The target is molybdenum cofactor cytidylyltransferase from Clostridiaceae.

Target sequence: MISGIILAAGKGSRMGNDKLALPLEGKPILEHVIMSAKQSKLDEIILVWGRYRSSKELAEKYGIYACENKGFEMGMSTSIISGLGCISPQSEGVMFLLGDMPFVKALHINGLIETYEKNPKGIVMPMCDGKRGNPVLFSKIFYEELKQLKGDIGARGLITKHMEQVTSVTFYEDSTLRDIDTQEEYGKYRRGI

Starting minibinder sequence: MSKKERFKELYKKKAEENGVSDKVKEELKKLFDKVIRYDEGGGEVTMDEFKDAVDIFLERKRQ

Folding the sequences together gives this model.
């Protein structure tokens, strides 16, 4: 059983307001992530929300459990920990999907899952042009270490620490690198609306 | 001294201190190359994180 955790509890501070609710091609940015996860091979999908009720409501629209991170102001690690508390005890692997990466599609998610299934005790991450991307898939053997994360760096150090167990999947386009973090990025991408 | 040279010095010293075989030395070099590629790809690897990676690798080889 492979669980997807959509991380949607971010502060959104650079764009001022609820950036995940901003329209991209007629749908909220977060809705693209939810739809791609729903279309994928993930066995379970939950969404971690914090500041913005719109993220909770959108998850509920798609029948996705909305897991509250009451500590969202304390950093990304609190969202990871909250999400791990909400997935099934039968989960044997977890994928963290970023709510601000609407260009990650079921194709990318499935490619990572299929690679993981060949070595289900490791970590699987995407690479494009030599750059690491998202989402990242972790075996359950890392759950206790993931629960010990602190601050805003997320799982970065854990990936380095266990680099021998990391498998990279190369993608030849940059969907796994593109987040929407600034008004300039949003302006650029929404022009296709 | 560059970050890459400091990482190289660290893993070679660890290999010497642990008396590892030539095969394990080759595997450590592969780990080093992998970490460097990850760091260059935006991983922002610290010295402490690389040290932990080497220590975990060596512990697994004793098992």
């Amino acid at each position: 059983m492979i669980s997807g955790i959509i991380l949607a509890a971010g502060k959104g501070s650079r764009m001022g307001n609820d950036k995940l609710a901003l329209p991209l091609e007629g749908k909220p940015i977060l809705e693209h992530v939810i739809m791609s996860a729903k279309q994928s091979k993930l066995d379970e999908i939950i969404l971690v929300w914090g500041r913005y009720r719109s993220s909770k409501e959108l998850a509920e629209k798609y029948g996705i459990y909305a897991c509250e991170n009451k500590g969202f102001e304390m950093g990304m690690s609190t969202s990871i920990i909250s999400g791990l508390g909400c997935i099934s005890p039968q989960s044997e692997g977890v994928m963290f999907l970023l709510g601000d990466m609407p260009f990650v599609k079921a194709l990318h998610i499935n490619g990572l899952i299929e690679t993981y299934e060949k070595n289900p005790k490791g970590i699987v991450m995407p690479m494009c042009d030599g750059k690491r991307g998202n989402p990242v898939l972790f075996s359950k053997i890392f759950y206790e270490e993931l629960k010990q994360l602190k601050g805003d760096i997320g799982a970065r150090g854990l990936i380095t620490k266990h680099m021998e167990q990391v498998t990279s999947v190369t993608f030849y386009e940059d969907s796994t690198l593109r987040d929407i973090d600034t008004q300039e990025e949003y302006g650029k991408y929404r022009r296709g609306i | 001294m560059s970050k890459k040279e400091r990482f190289k010095e660290l893993y070679k010293k660890k290999a010497e201190e642990n008396g590892v075989s030539d095969k394990v030395k080759e595997e450590l070099k592969k780990l080093f190359d992998k970490v460097i590629r990850y760091d260059e790809g935006g991983g922002e690897v610290t010295m402490d994180e690389f040290k932990d990676a080497v220590d975990i690798f060596l512990e697994r080889k004793r098992q």

All structures and binding effects here are computed predictions, not measurements.

The first design puts isoleucine in place of the binder's Val35, which rests against target Met163 from helix 2. The variant is predicted to bind about as strongly as the starting sequence, which remains the incumbent. Isoleucine keeps the Met163 contact, and its extra carbon seems to add little.

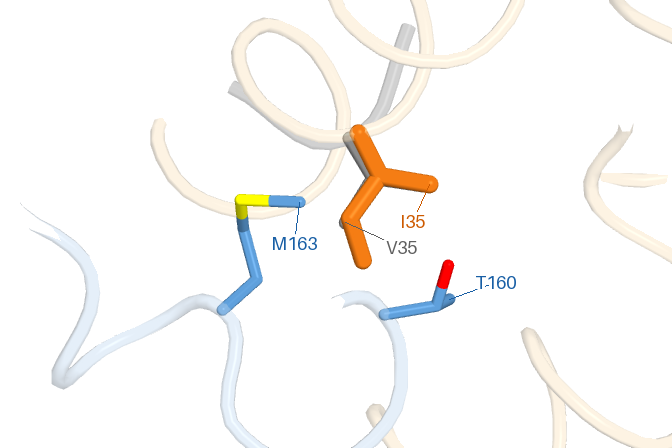
Isoleucine (orange) in place of binder Val35 (gray), with target Thr160 and Met163 (blue). Here and below, any dashes link polar atoms that lie close in one sampled model; the discussion ignores those that don't recur across predictions.

Glutamine in place of Val45 alters a binder loop residue that lies against target Thr160. In this model, the mutation appears to leave the binder far worse at binding. No reliable bound arrangement emerges, so any explanation is tentative, but the site may need a compact, nonpolar side chain.

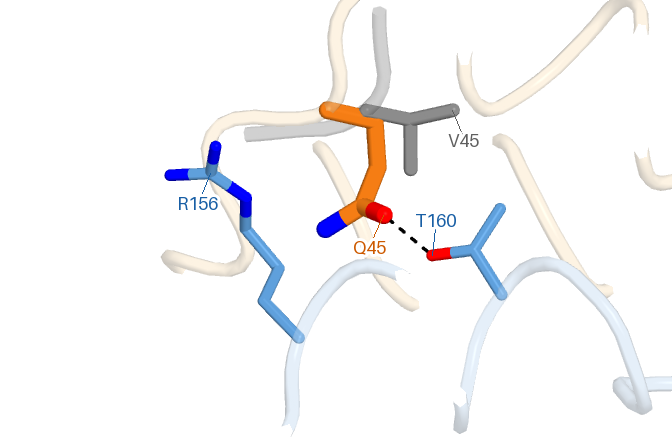
Glutamine in place of binder Val45, with target Arg156 and Thr160.

In binder helix 3, arginine takes the place of Lys61, which only grazes target Glu164. The design is predicted to outperform the incumbent and replaces it. Arg61 forms a salt bridge with Glu164, probably because its longer side chain and broad charged tip reach the carboxylate more readily.

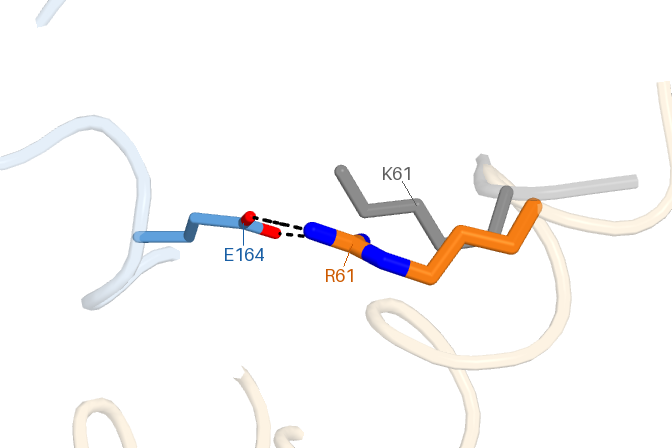
Arginine in place of binder Lys61, with target Glu164.

Alanine in place of the binder's Asp52 removes a helix 3 charge that brushes target Lys161. Versus the incumbent, modelled binding is about equal, and aspartate stays. Alanine's contact with Lys161 is just as faint, suggesting that the charge contributes little here.

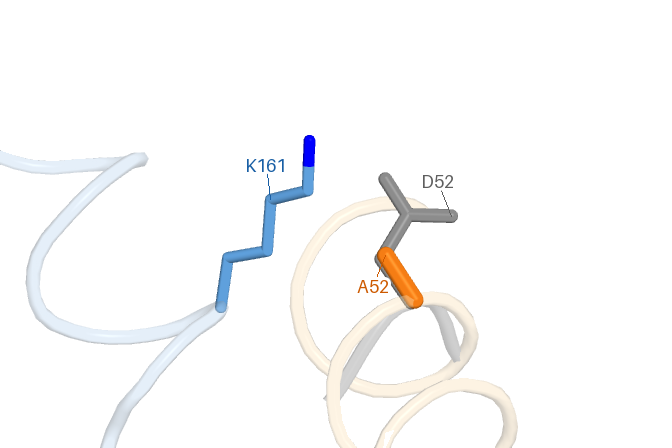
Alanine in place of binder Asp52, with target Lys161.

The binder's Arg60, in helix 3, forms a salt bridge with target Glu164 and leans on Gln165. With glutamine in its place, predicted binding is reduced, so arginine is retained. Glutamine merely skims Glu164, and a shorter, neutral side chain probably serves this acidic patch less well.

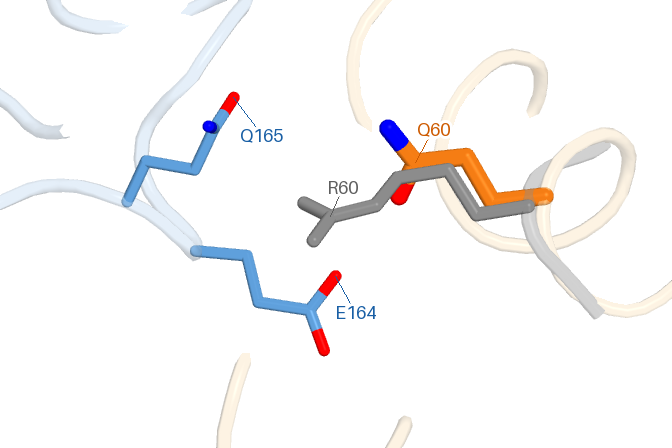
Glutamine in place of binder Arg60, with target Glu164 and Gln165.

Methionine in place of Glu49 changes a binder helix 3 residue that meets target Gly157 and Thr160. The variant is predicted to bind more strongly and becomes the incumbent. Met49 keeps those contacts and also lies against target Arg156, so a flexible, nonpolar chain may fit this surface better. Shifts elsewhere may contribute: binder Val35 and Ala53 now reach Thr160, and Arg60 hydrogen-bonds to target His162, although some packing against target Glu164 and Gln165 is lost.

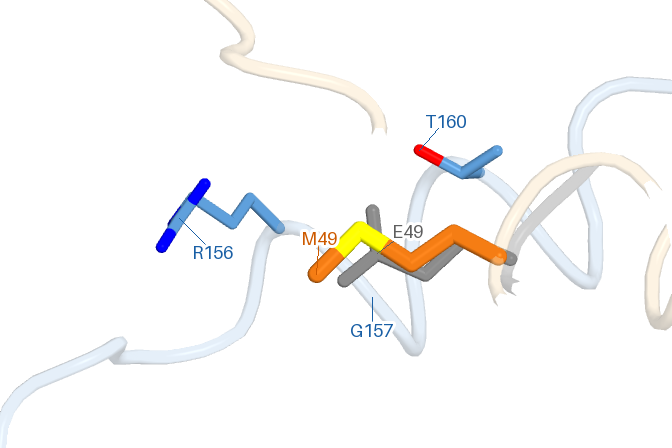
Methionine in place of binder Glu49, with target Arg156, Gly157 and Thr160.

The next design has glutamate in place of Gly43, a binder loop residue at the fringe of target Arg132 and Arg156. In the model, binding appears no better or worse, and glycine stays. Glu43 makes a salt bridge with Arg132 and a backbone hydrogen bond to Arg156. Losses elsewhere, including binder Gly41's backbone bond with Arg132, may cancel these gains.

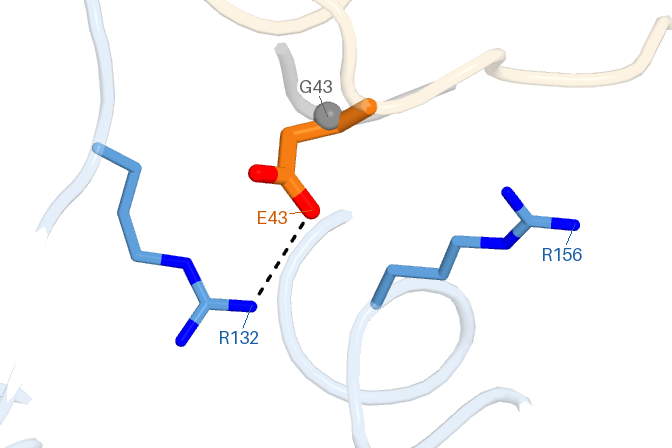
Glutamate in place of binder Gly43, with target Arg132 and Arg156.

Threonine in place of Ile56 shrinks a binder helix 3 side chain that touches target Lys161. This design outperforms the incumbent in the prediction and is carried forward. Thr56 still touches Lys161, binder Asp52 now settles against it too, and binder Gly43 gains a backbone hydrogen bond to target Arg156. A smaller, more polar neighbor may accommodate the lysine better.

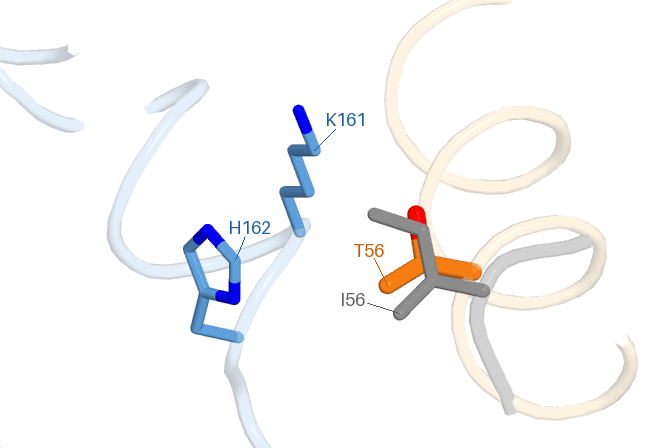
Threonine in place of binder Ile56, with target Lys161 and His162.

In binder helix 2, leucine takes the place of Val35, which now contacts target Thr160 and Met163. Versus the incumbent, the design is expected to bind worse and is dropped. Leucine meets the same residues, so the contacts do not explain the result. Since isoleucine was tolerated earlier, branching next to the backbone may matter.

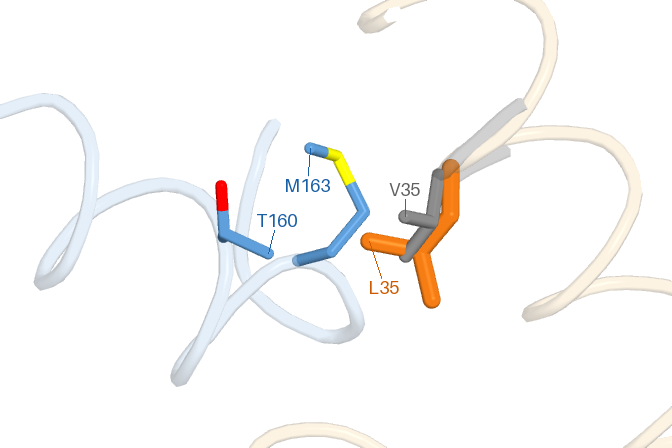
Leucine in place of binder Val35, with target Thr160 and Met163.

The binder's Leu31, also in helix 2, sits against target Met163. With tyrosine in its place, computed binding falls sharply, and leucine stays. Tyrosine contacts target Met163 and Glu164 and hydrogen-bonds to the backbone of Thr160 and Lys161. However, binder Lys34 and Gly43 lose hydrogen bonds to target Val166 and Arg156, respectively, and binder Met49 leaves Thr160. The bulky ring probably unsettles the wider interface.

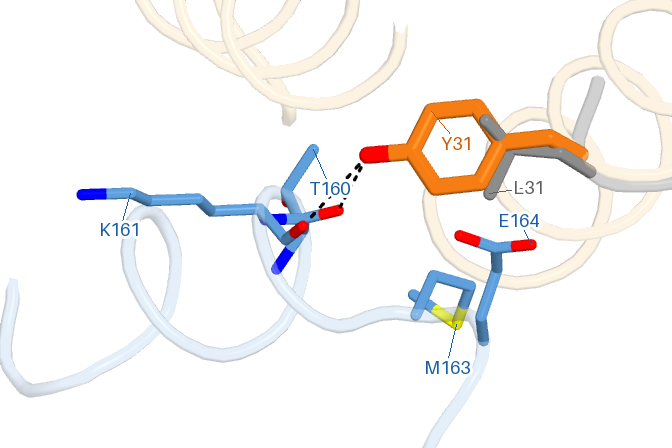
Tyrosine in place of binder Leu31, with target Thr160, Lys161, Met163 and Glu164.

Glutamine in place of Arg37 neutralizes a binder helix 2 residue that scarcely reaches target Gly130. The variant is predicted to bind about as strongly as the incumbent, which stands. Glutamine only brushes target Met127 and Gly130, consistent with a peripheral position.

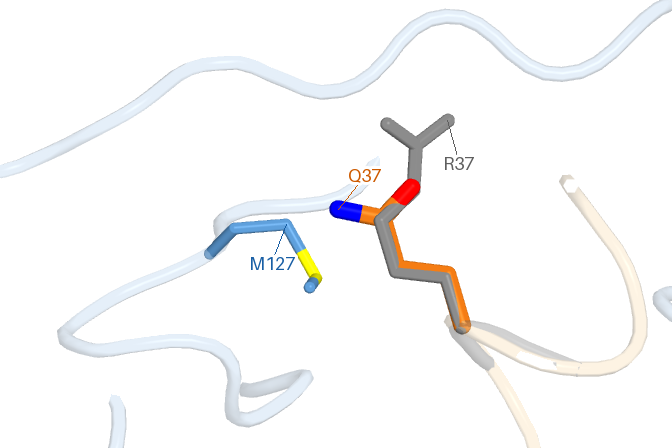
Glutamine in place of binder Arg37, with target Met127.

Alanine in place of Gly41 adds a methyl group where binder helix 2 hydrogen-bonds to target Arg132, backbone to backbone. The modelled binder appears neither better nor worse, so the mutation is not kept. Alanine preserves the bond and nestles against target Met127, Lys131 and Arg132, apparently with little benefit.

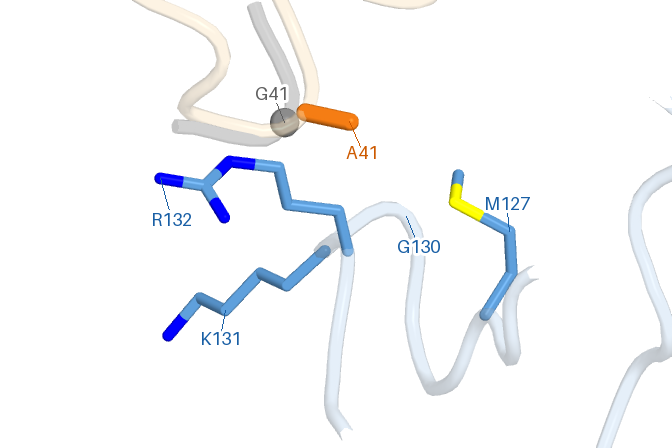
Alanine in place of binder Gly41, with target Met127, Gly130, Lys131 and Arg132.

Tryptophan in place of Phe57 enlarges a binder helix 3 ring that rests on target Glu164. The design is predicted to underperform the incumbent and is set aside. Tryptophan adds a hydrogen bond to Glu164, but binder Arg60 and Arg61 lose their salt bridges with it, probably an unfavorable exchange.

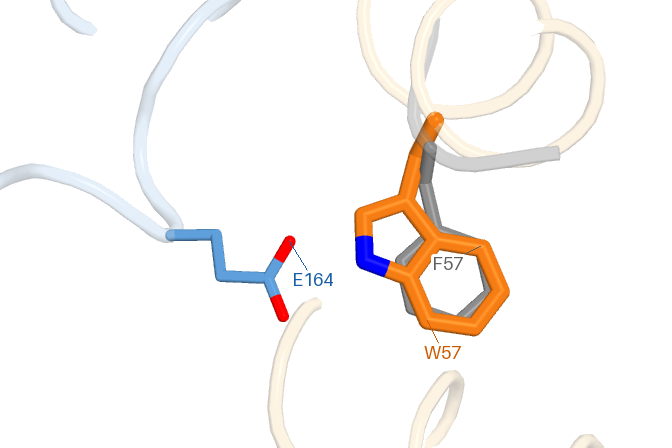
Tryptophan in place of binder Phe57, with target Glu164.

Lysine next takes the place of binder Arg60, which now hydrogen-bonds to target His162 and Gln165 besides pairing with Glu164. Versus the incumbent, it binds about equally well in the model, and arginine stays. Lysine keeps only the Gln165 bond. Given glutamine's earlier result, length and positive charge may matter more than this particular salt bridge.

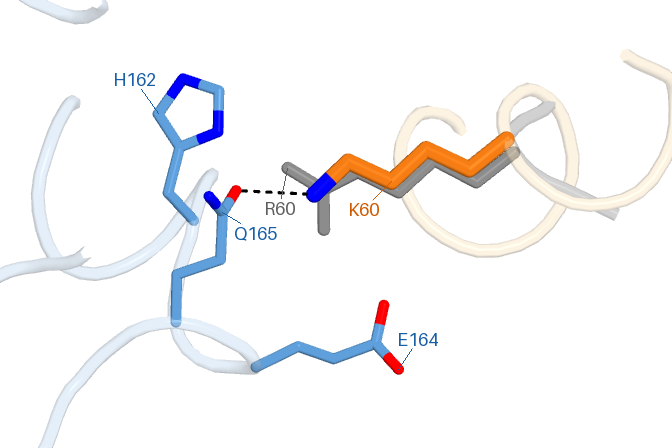
Lysine in place of binder Arg60, with target His162, Glu164 and Gln165.

Glutamate in place of binder Leu31 brings a charge to the contact with target Met163. Predicted binding is greatly reduced, and the incumbent stands. Glutamate hydrogen-bonds to the backbone of target Met163 and Glu164 but sits near Glu164's like charge. Binder Asp52 gains a salt bridge with target Lys161, while binder Lys34, Gly42 and Gly43 lose hydrogen bonds. As with tyrosine, disruption elsewhere probably outweighs the new bonds, here compounded by repulsion.

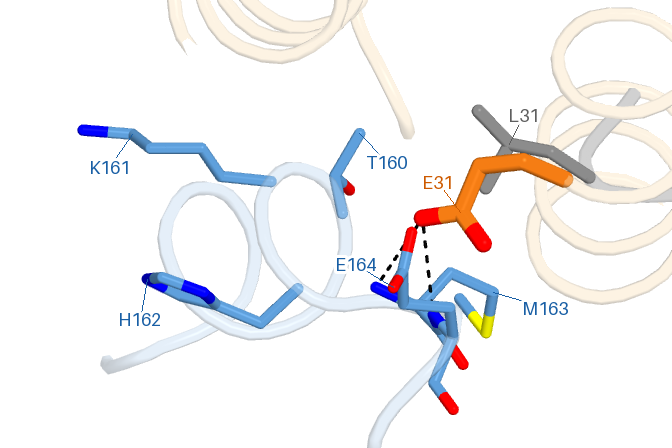
Glutamate in place of binder Leu31, with target Thr160 through Glu164.

Lysine in place of binder Arg37 preserves the charge at the glancing contact with target Gly130. The variant is expected to bind about as strongly as the incumbent and is not adopted. Lysine also hardly reaches Gly130, again suggesting that this side chain contributes little.

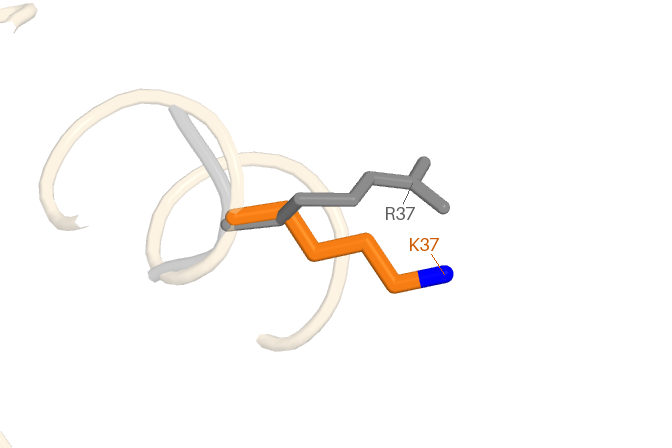
Lysine in place of binder Arg37, with no target residue near enough to be drawn.

The best design overall has methionine in place of Glu49, threonine in place of Ile56 and arginine in place of Lys61. It is predicted to bind far better than the starting sequence, with a confidently modelled interface.

Final sequence: MSKKERFKELYKKKAEENGVSDKVKEELKKLFDKVIRYDEGGGEVTMDMFKDAVDTFLERRRQ

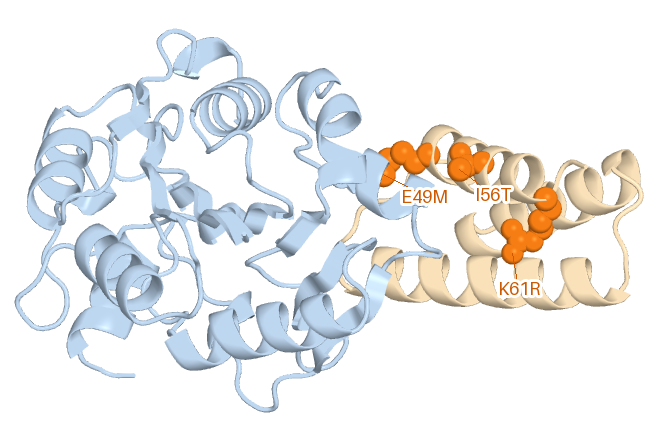
The final complex, with the target pale blue, the binder pale orange and the mutated side chains as orange spheres.

The predictions favor a binder that covers target Met163 and Thr160 with closely fitting nonpolar side chains: leucine at binder position 31, valine or isoleucine at 35, and valine at 45. Binder Tyr38 adds packing and Lys34 bonds to the target backbone, though neither was varied. Along binder helix 3, they favor methionine at 49, the small, polar threonine at 56, phenylalanine at 57, a long positive side chain at 60, and arginine at 61 facing target Glu164. Binder positions 37, 41, 43 and 52 tolerate the mutations tried without gain.

The predictions disfavor tyrosine or glutamate at binder position 31, leucine at 35, glutamine at 45 or 60, and tryptophan at 57. More generally, they argue against gaining a local hydrogen bond at the expense of established contacts elsewhere.